Design review of a minibinder against a bacterial STAS-like domain-containing protein

The binder covered a mixed surface on the target, a bacterial STAS-like domain-containing protein, where nonpolar side chains from loops and short helices lay beside an acidic patch. It was a helical miniprotein of 65 residues. Every structure and binding outcome described here was computed, not measured.

Target sequence: MTNMGEPFKINIFNVINSPFCIAPEDGHKIYELIVGALKEDKPVQLSFLNITMVITAFLNEAIGVLYKDFTPEMIDKIEYLDVSEDLRESFDASLDKVKSGAPIYYRHQQELDESTENILGE

Starting binder sequence: MSEEEEVKEIIREMLEEGIKQGASLEKLQRMAEYLYAVRKRRGVTKISFEELIEIFRKALEEVLQ

Predicted starting complex, target first:
């Protein structure tokens, strides 16, 4: 079911009780909420209001892990709101690294598994 | 990878970003202590607080070189 009128908005500061998106374990909390929303086919908005630090260690666990079970098309619809001007460049670079690396890794593993089964490979 | 190496890499990235933002040493250390608190609360750390502080100091020295 698609909810076009009301996205599921996640206020990260309120979930982790910290302005610091640095711990992978906090990333996992965000991951779990996103999974719940994606399984209900809800649009997802992540708000970085009051967040003053975001690093790839957090984003790998919050977003990168989604590529195990969800398509890039579903994940690419996630909106990222309220990223401060000070964080914009590093946030965009970090997120881009996560989104480019994770899906390639999982697709490559699947392709290798299928190719090995169908081809003697020598 | 050991937990010490894993934590050091997280702290290194945190320091590089924080220094770029002009964060004070006090803020950088508070962030490292936050990382430890989260890992301790989740039961996923075997390092002590003293070891965390040493990892922080080593990573900071390397980043500032």
């Amino acid at each position: 079911m698609t909810n076009m009128g009301e996205p599921f908005k996640i206020n990260i500061f309120n979930v982790i009780n910290s302005p610091f998106c640095i711990a992978p374990e906090d990333g996992h909390k965000i991951y779990e909420l996103i999974v719940g929303a994606l399984k209900e086919d809800k649009p997802v908005q992540l708000s970085f209001l009051n967040i003053t630090m975001v690093i790839t260690a957090f984003l790998n666990e919050a977003i990168g892990v989604l590529y195990k079970d969800f398509t890039p098309e579903m994940i690419d619809k996630i909106e990222y709101l309220d990223v401060s001007e000070d964080l914009r460049e590093s946030f965009d670079a970090s997120l881009d690294k996560v989104k480019s690396g994770a899906p390639i890794y999982y697709r490559h593993q699947q392709e290798l598994d299928e190719s090995t089964e169908n081809i003697l490979g020598e | 990878m050991s937990e010490e190496e894993e934590v050091k890499e997280i702290i290194r990235e945190m320091l590089e970003e924080g220094i770029k933002q002009g964060a004070s040493l006090e803020k950088l250390q508070r962030m490292a202590e936050y990382l430890y608190a989260v890992r301790k609360r989740r039961g996923v750390t075997k390092i002590s607080f003293e070891e965390l502080i040493e990892i922080f100091r080593k990573a900071l020295e390397e980043v500032l070189q």

At the outset, the binder's first helix placed Ile10, Glu13, Met14 and Glu17 along target Ile22, Pro24, Ile55, Thr56, Ala57 and Ser90. Its second helix, from Met31 to Arg42, covered target Ser18, Phe20, Ala23, Met53 and the acidic pair Glu25 and Asp26. Each round made substitutions in the reference, meaning the best binder so far, which was initially the starting design.

Round 1. The L35F and V38L variant was predicted to perform far worse than the reference. Phe35 still met target Ala23, but Leu38 gave up valine's contacts with target Ala23 and Asp26 and only grazed Ser18. Binder Tyr34 lost its hydrogen bonds and its contact with target Ile22, and binder Arg42 came near the like charge of target Lys29. The added bulk may have kept the second helix from seating closely.

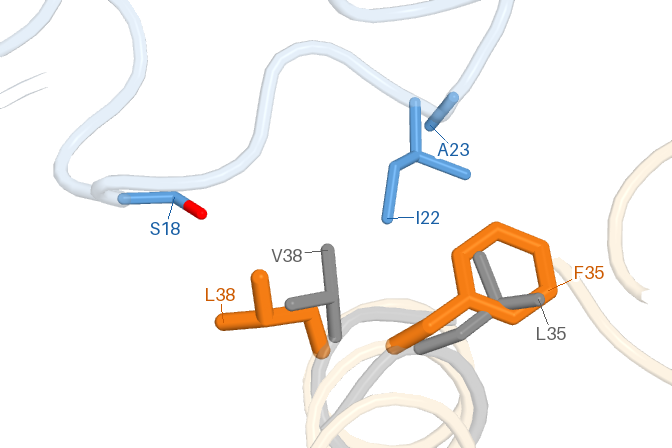
V38L and L35F near target Ser18, Ile22 and Ala23, with the old binder laid onto the new pose, old side chains in gray, new ones in orange and target residues in blue. The close-ups each come from a single predicted structure, whose polar contacts are dashed; some don't hold up in repeat predictions, and the text doesn't count them.

Round 2. Per the model, Y34F with R42D probably lowered affinity sharply. Phe34 kept the ring contacts with target Ser18, Phe20 and Ile22, but lacked the hydroxyl that had bonded to target Asp26 and the Ile16 backbone. Arg42 had lain against target Glu25 and bonded to its backbone, whereas Asp42 scarcely reached it and brought a negative charge toward an acidic patch. Either change could have been costly.

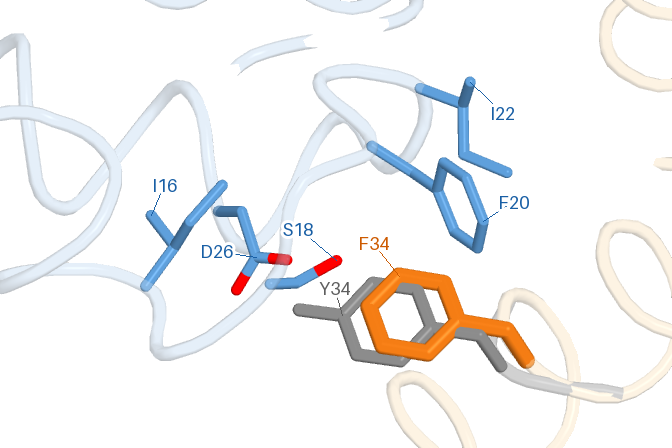
Y34F among target Ile16, Ser18, Phe20, Ile22 and Asp26.

Round 3. For L35M with R42G, predicted affinity was much lower than the reference's. Met35 retained leucine's contact with target Ala23 and added Ile22, while Gly42 had no side chain to replace arginine against target Glu25. Glycine also tends to destabilize helices, although its effect could not be separated from the methionine's.

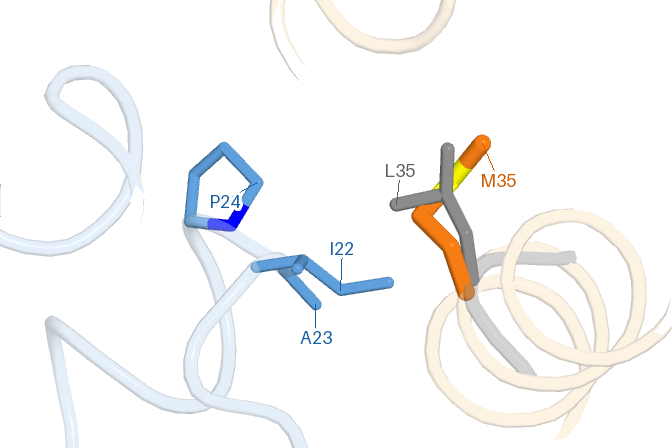
L35M beside target Ile22, Ala23 and Pro24.

Round 4. On this prediction, M14I with Q21M made binding stronger. Ile14 met target Ile22 as methionine had. Gln21 had only brushed target Thr52, Met53 and Leu87, whereas Met21 settled against Leu87, and binder Met31 gained contact with target Ile22. A nonpolar side chain plausibly suited the leucine better than an amide did, though neither substitution was tested alone. Both were carried forward in the new reference.

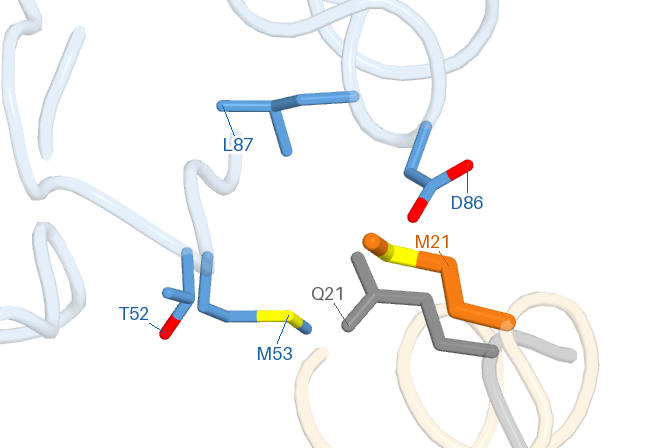
Q21M near target Thr52, Met53, Asp86 and Leu87.

Round 5. The computed verdict on M21Y with V38F was a severely impaired binder. The model could not place it reliably, so its contacts offered no explanation. In the reference, Met21 had rested on target Leu87, and Val38 on target Ala23, Glu25 and Asp26. Aromatic rings may have been too bulky for one or both sites.

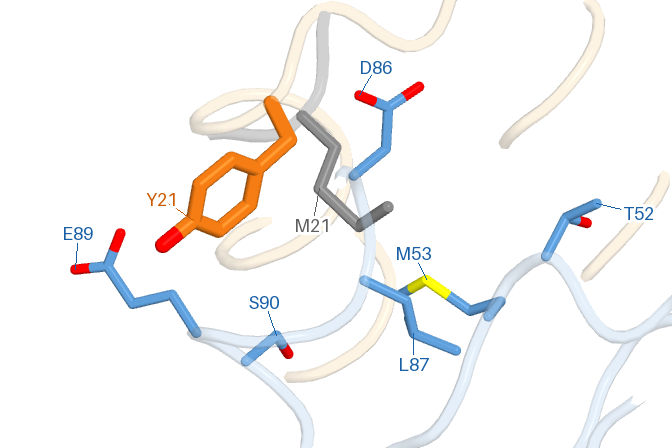
M21Y laid onto the earlier design's pose, near target Met53, Asp86, Leu87 and Ser90.

Round 6. The E13A and L35A variant fared far worse than the reference in the prediction. Glu13 had lain along target Ile55 and Thr56, hydrogen bonding to the Thr56 side chain and the backbone of Thr56 and Ala57. Ala13 merely skimmed Ile55, and Ala35 lost leucine's hold on target Ala23. Binder Glu17 switched from target Ser90 to Thr56, which evidently did not make up for the shortened side chains.

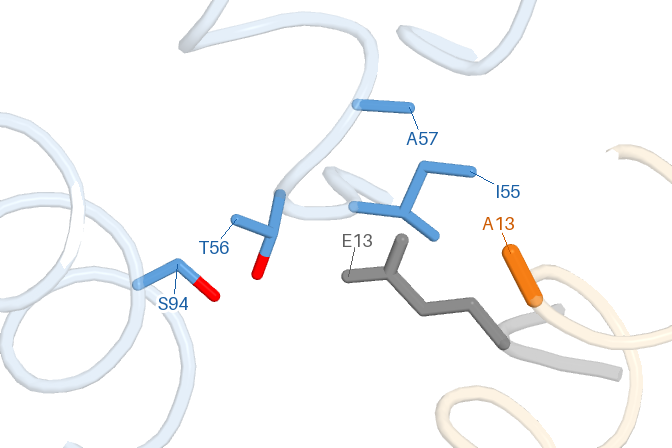
E13A beside target Ile55, Thr56 and Ala57.

Round 7. According to the model, K27M with M31A probably reduced affinity. Lys27 had only grazed target Phe20 and Thr52, while Met27 lay against both and reached Met53. Ala31, however, kept only Phe20 from a site that had included target Ile22 and Met53. The new contacts at position 27 seemed not to repay the loss of methionine's reach into this nonpolar cluster.

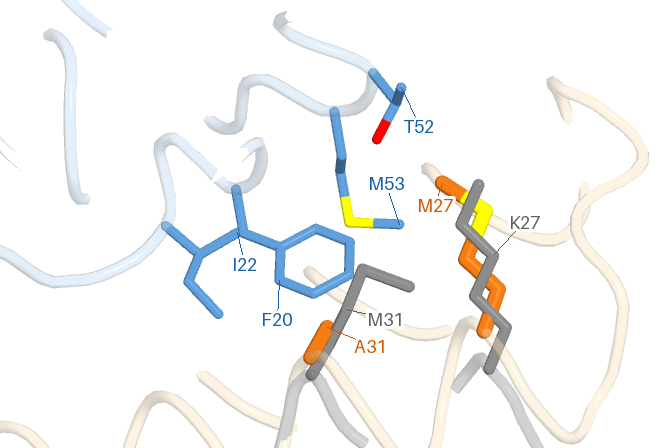
M31A and K27M near target Phe20, Ile22, Thr52 and Met53.

Round 8. With E17Q and L35A, computed affinity fell far below that of the reference. Glu17 had touched target Met53 and Ile55 and hydrogen bonded to Ser90. Gln17 kept only Met53 and bonded to the target's Val54 backbone instead. Ala35 again lost target Ala23, and binder Met21 left target Leu87. Since L35A had also featured in round 6, the glutamine's own cost remained uncertain.

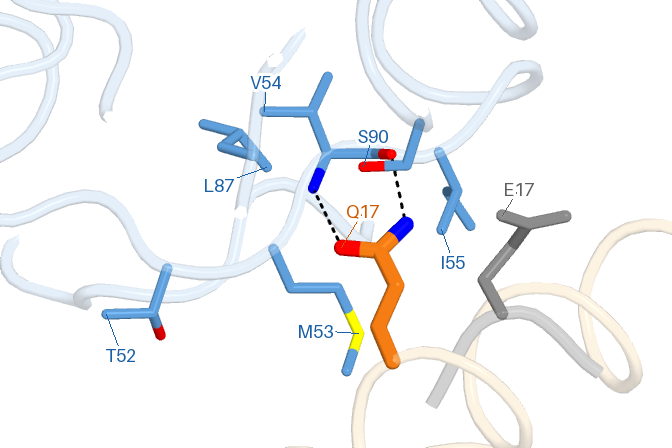
E17Q among target Met53, Val54, Ile55 and Ser90.

Round 9. E13R with M31A was expected to make binding much weaker. The binder adopted a different pose, in which neither new residue kept a consistent contact with the target. Arginine could not accept the backbone hydrogen bonds that suited glutamate at target Thr56 and Ala57. M31A had been part of a milder decline in round 7, which pointed toward Arg13 without isolating it.

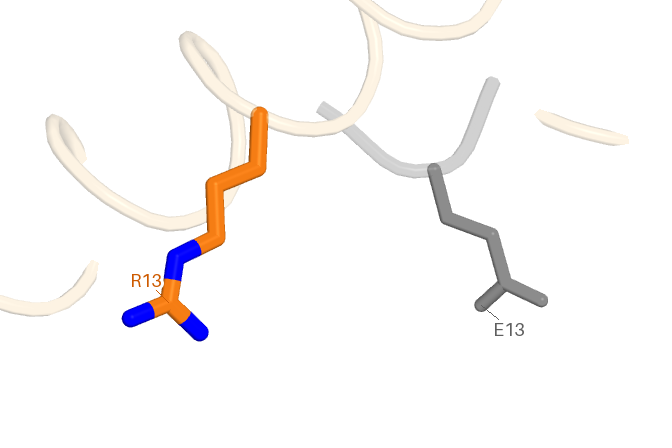
E13R with the old binder laid onto the new pose and no target residue drawn.

Round 10. K27I with V38R was judged by the model to be a greatly impaired binder. Ile27 lost lysine's faint contacts with target Phe20 and Thr52. Arg38 kept target Ala23 and Asp26, let go of Glu25, and added a salt bridge to Asp26 and a hydrogen bond to the target's Ile16 backbone. These attractive contacts did not explain the result, although arginine may have competed with binder Tyr34 for the same partners.

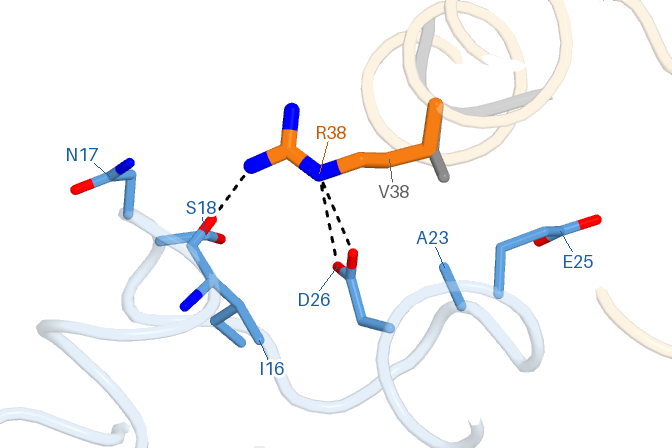
V38R near target Ile16, Ala23, Glu25 and Asp26.

Round 11. Against the target, the I14V and R39I variant had a far worse predicted performance than the reference. Val14 kept target Ile22 and added Ile55, but Ile39 could not replace arginine's salt bridge to target Glu25. The pose shifted, and binder Glu13 lost target Ile55 and its bond to the Thr56 backbone. Both the missing charge and the smaller residue at position 14 could have let the binder slip.

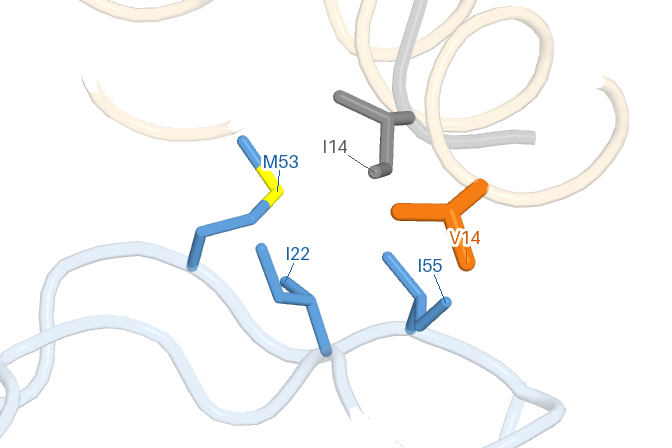
I14V beside target Ile22, Met53 and Ile55.

Round 12. The model suggested that I14W with E17M cut affinity steeply. No dependable binding arrangement emerged, so any cause was conjecture. Tryptophan was much larger than the isoleucine that had fitted against target Ile22, and methionine lacked the carboxylate with which Glu17 had bonded to target Ser90.

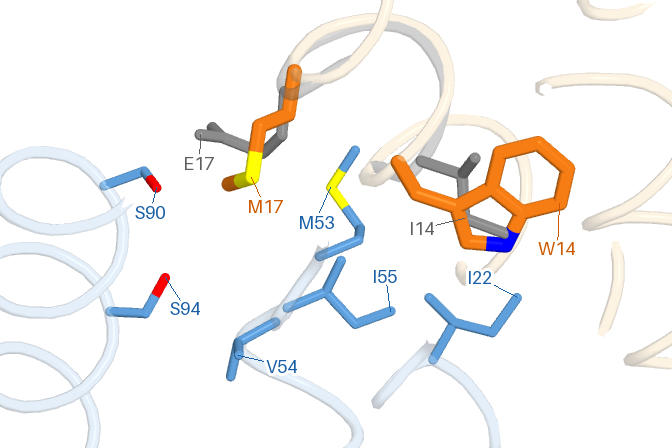
E17M and I14W near target Ile22, Met53, Ile55 and Ser90.

Round 13. Modelled affinity for M21N with Y34K was far lower than for the reference. Asn21 left target Leu87 and only brushed Ser90. Lys34 skimmed target Ile16, Asn17, Ser18 and Phe20, reproducing neither tyrosine's ring packing nor its hydrogen bonds. Binder Met31 also lost target Ile22. Both helices thus gave up nonpolar contact, a likely reason for the decline.

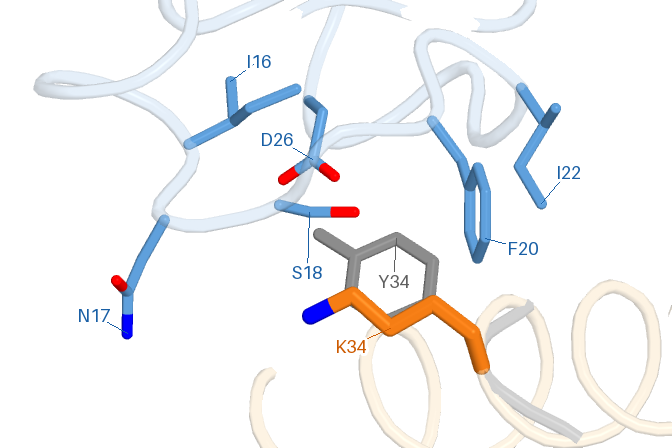
Y34K among target Ile16, Asn17, Ser18, Phe20 and Asp26.

Round 14. By this prediction, E13D with Y34F weakened binding greatly. The variant's placement was too uncertain for its contacts to be read. Aspartate kept glutamate's charge with less reach toward target Thr56 and Ala57, and phenylalanine kept tyrosine's ring without the hydroxyl. Though conservative, the pair may have disrupted hydrogen bonding on both helices at once.

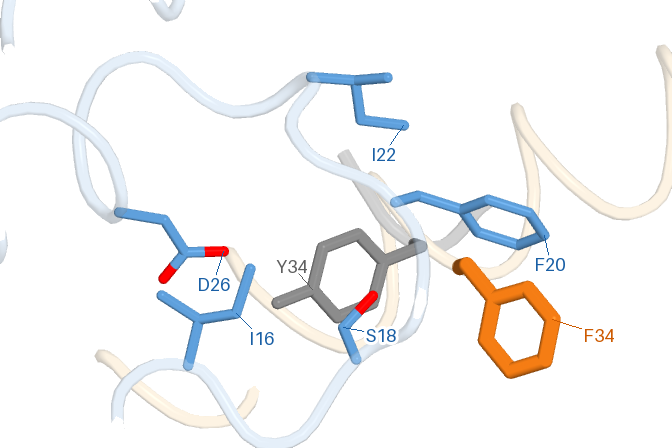
Y34F near target Ile16, Ser18, Phe20, Ile22 and Asp26.

Round 15. The predicted verdict for E13L with Y34E was a badly impaired binder. Leu13 made only glancing contact with target Ile55 and Ala57, and its side chain could form no hydrogen bonds. Glu34 touched target Ser18 and Phe20 and bonded to Ser18, but lost Ile16, Ile22 and Asp26. Binder Glu6 also approached target Glu25, so charge repulsion may have added to these losses.

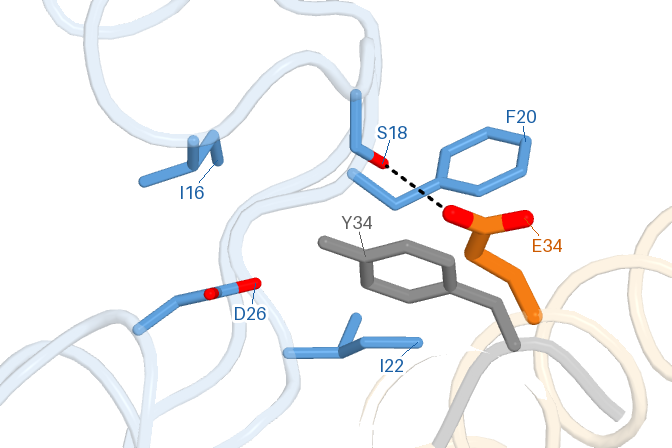
Y34E near target Ser18, Phe20, Ile22 and Asp26.

Round 16. The K27N and L35M variant was computed to perform far worse than the reference. Asn27 lost lysine's light touch on target Phe20 and Thr52, while Met35 again added target Ile22 to Ala23. Elsewhere, binder Ile10, Met21 and Tyr34 parted from target Ala57, Leu87 and Phe20, respectively. Together with round 3, this hinted that methionine fitted position 35 less well than leucine despite its wider reach.

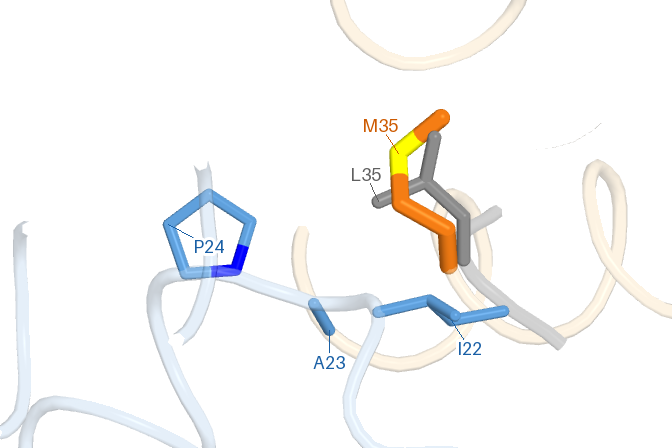
L35M next to target Ile22, Ala23 and Pro24.

Round 17. Per the model, I10L with E13T probably lowered affinity by a wide margin. Leu10 kept target Pro24 but lost Ala57, and Thr13 hardly reached target Ile55. As in rounds 6 and 15, binder Glu17 abandoned target Ser90 for Thr56. Threonine was polar but apparently too short to stand in for glutamate.

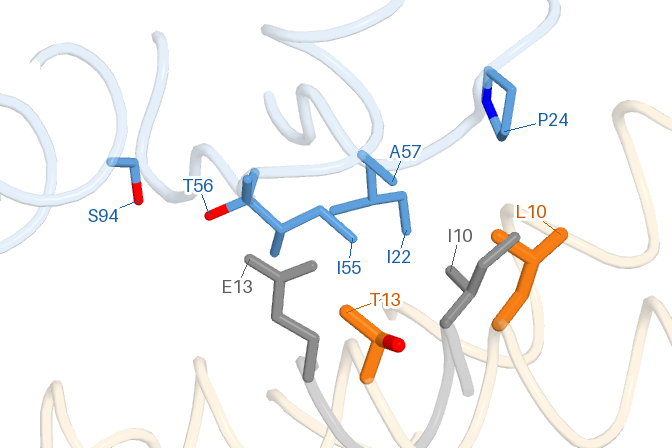
I10L and E13T near target Pro24, Ile55, Thr56 and Ala57.

Round 18. For R30E with R42H, predicted affinity was higher than the reference's. Arg30 had made no lasting contact, whereas Glu30 lay against target Phe20, and binder Lys27 now did so too. His42 rested on target Glu25 as arginine had. Fuller coverage of Phe20 may have helped, as might less positive charge near target Lys29, but the credit could not be divided. Both substitutions were kept.

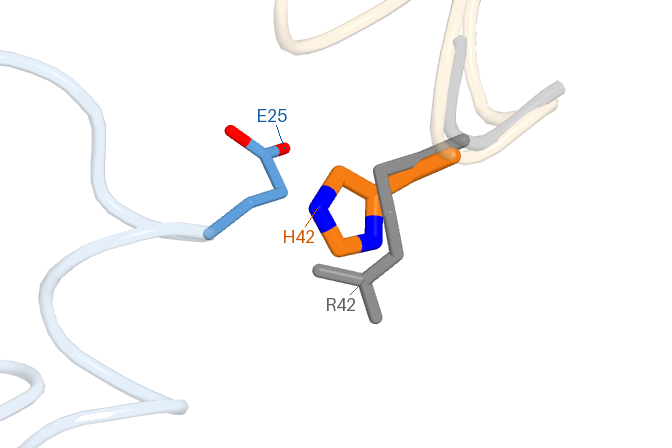
R42H beside target Glu25.

The round 18 design was the best overall, combining M14I, Q21M, R30E and R42H. It was predicted to bind far better than the starting design, with a confidently modelled interface.

Final binder sequence: MSEEEEVKEIIREILEEGIKMGASLEKLQEMAEYLYAVRKRHGVTKISFEELIEIFRKALEEVLQ

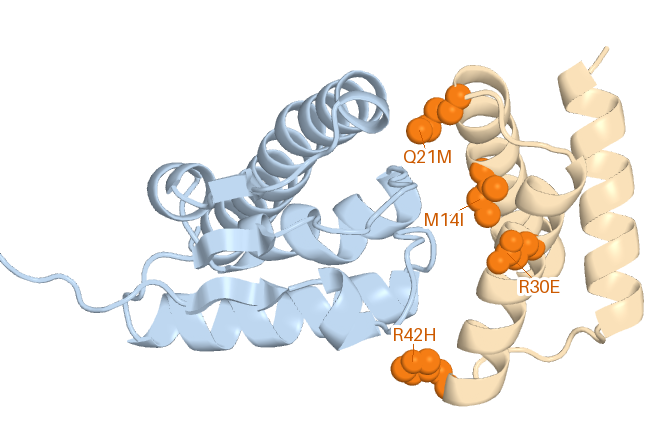
The whole final complex, with the target in pale blue, the binder in pale orange and side chains that differ from the start as orange spheres.

Because substitutions came in pairs, the preferences at single positions were inferences. The predictions favored Glu13 and Tyr34 as the binder's polar anchors. Position 13 called for a carboxylate long enough to reach target Thr56 and Ala57, and position 34 for a ring over target Ser18, Phe20 and Ile22 with a hydroxyl for Ile16 and Asp26. Every variant that replaced either fared far worse. Binder Glu17 bonding to target Ser90 and binder Arg39 pairing with target Glu25 supported them.

Around these anchors, the predictions favored moderately sized nonpolar side chains on the binder: Ile10 at target Pro24 and Ala57, Ile14 at Ile22, Met21 at Leu87, Met31 across Phe20, Ile22 and Met53, and Leu35 and Val38 at Ala23. At the rim, they favored binder Lys27 and Glu30 against target Phe20, and histidine at position 42, rather than aspartate or glycine, against target Glu25. They argued against aromatic bulk at binder positions 14, 21, 35 and 38, against trimming 31 or 35 to alanine, and against trading the close fit of Val38 for a new salt bridge.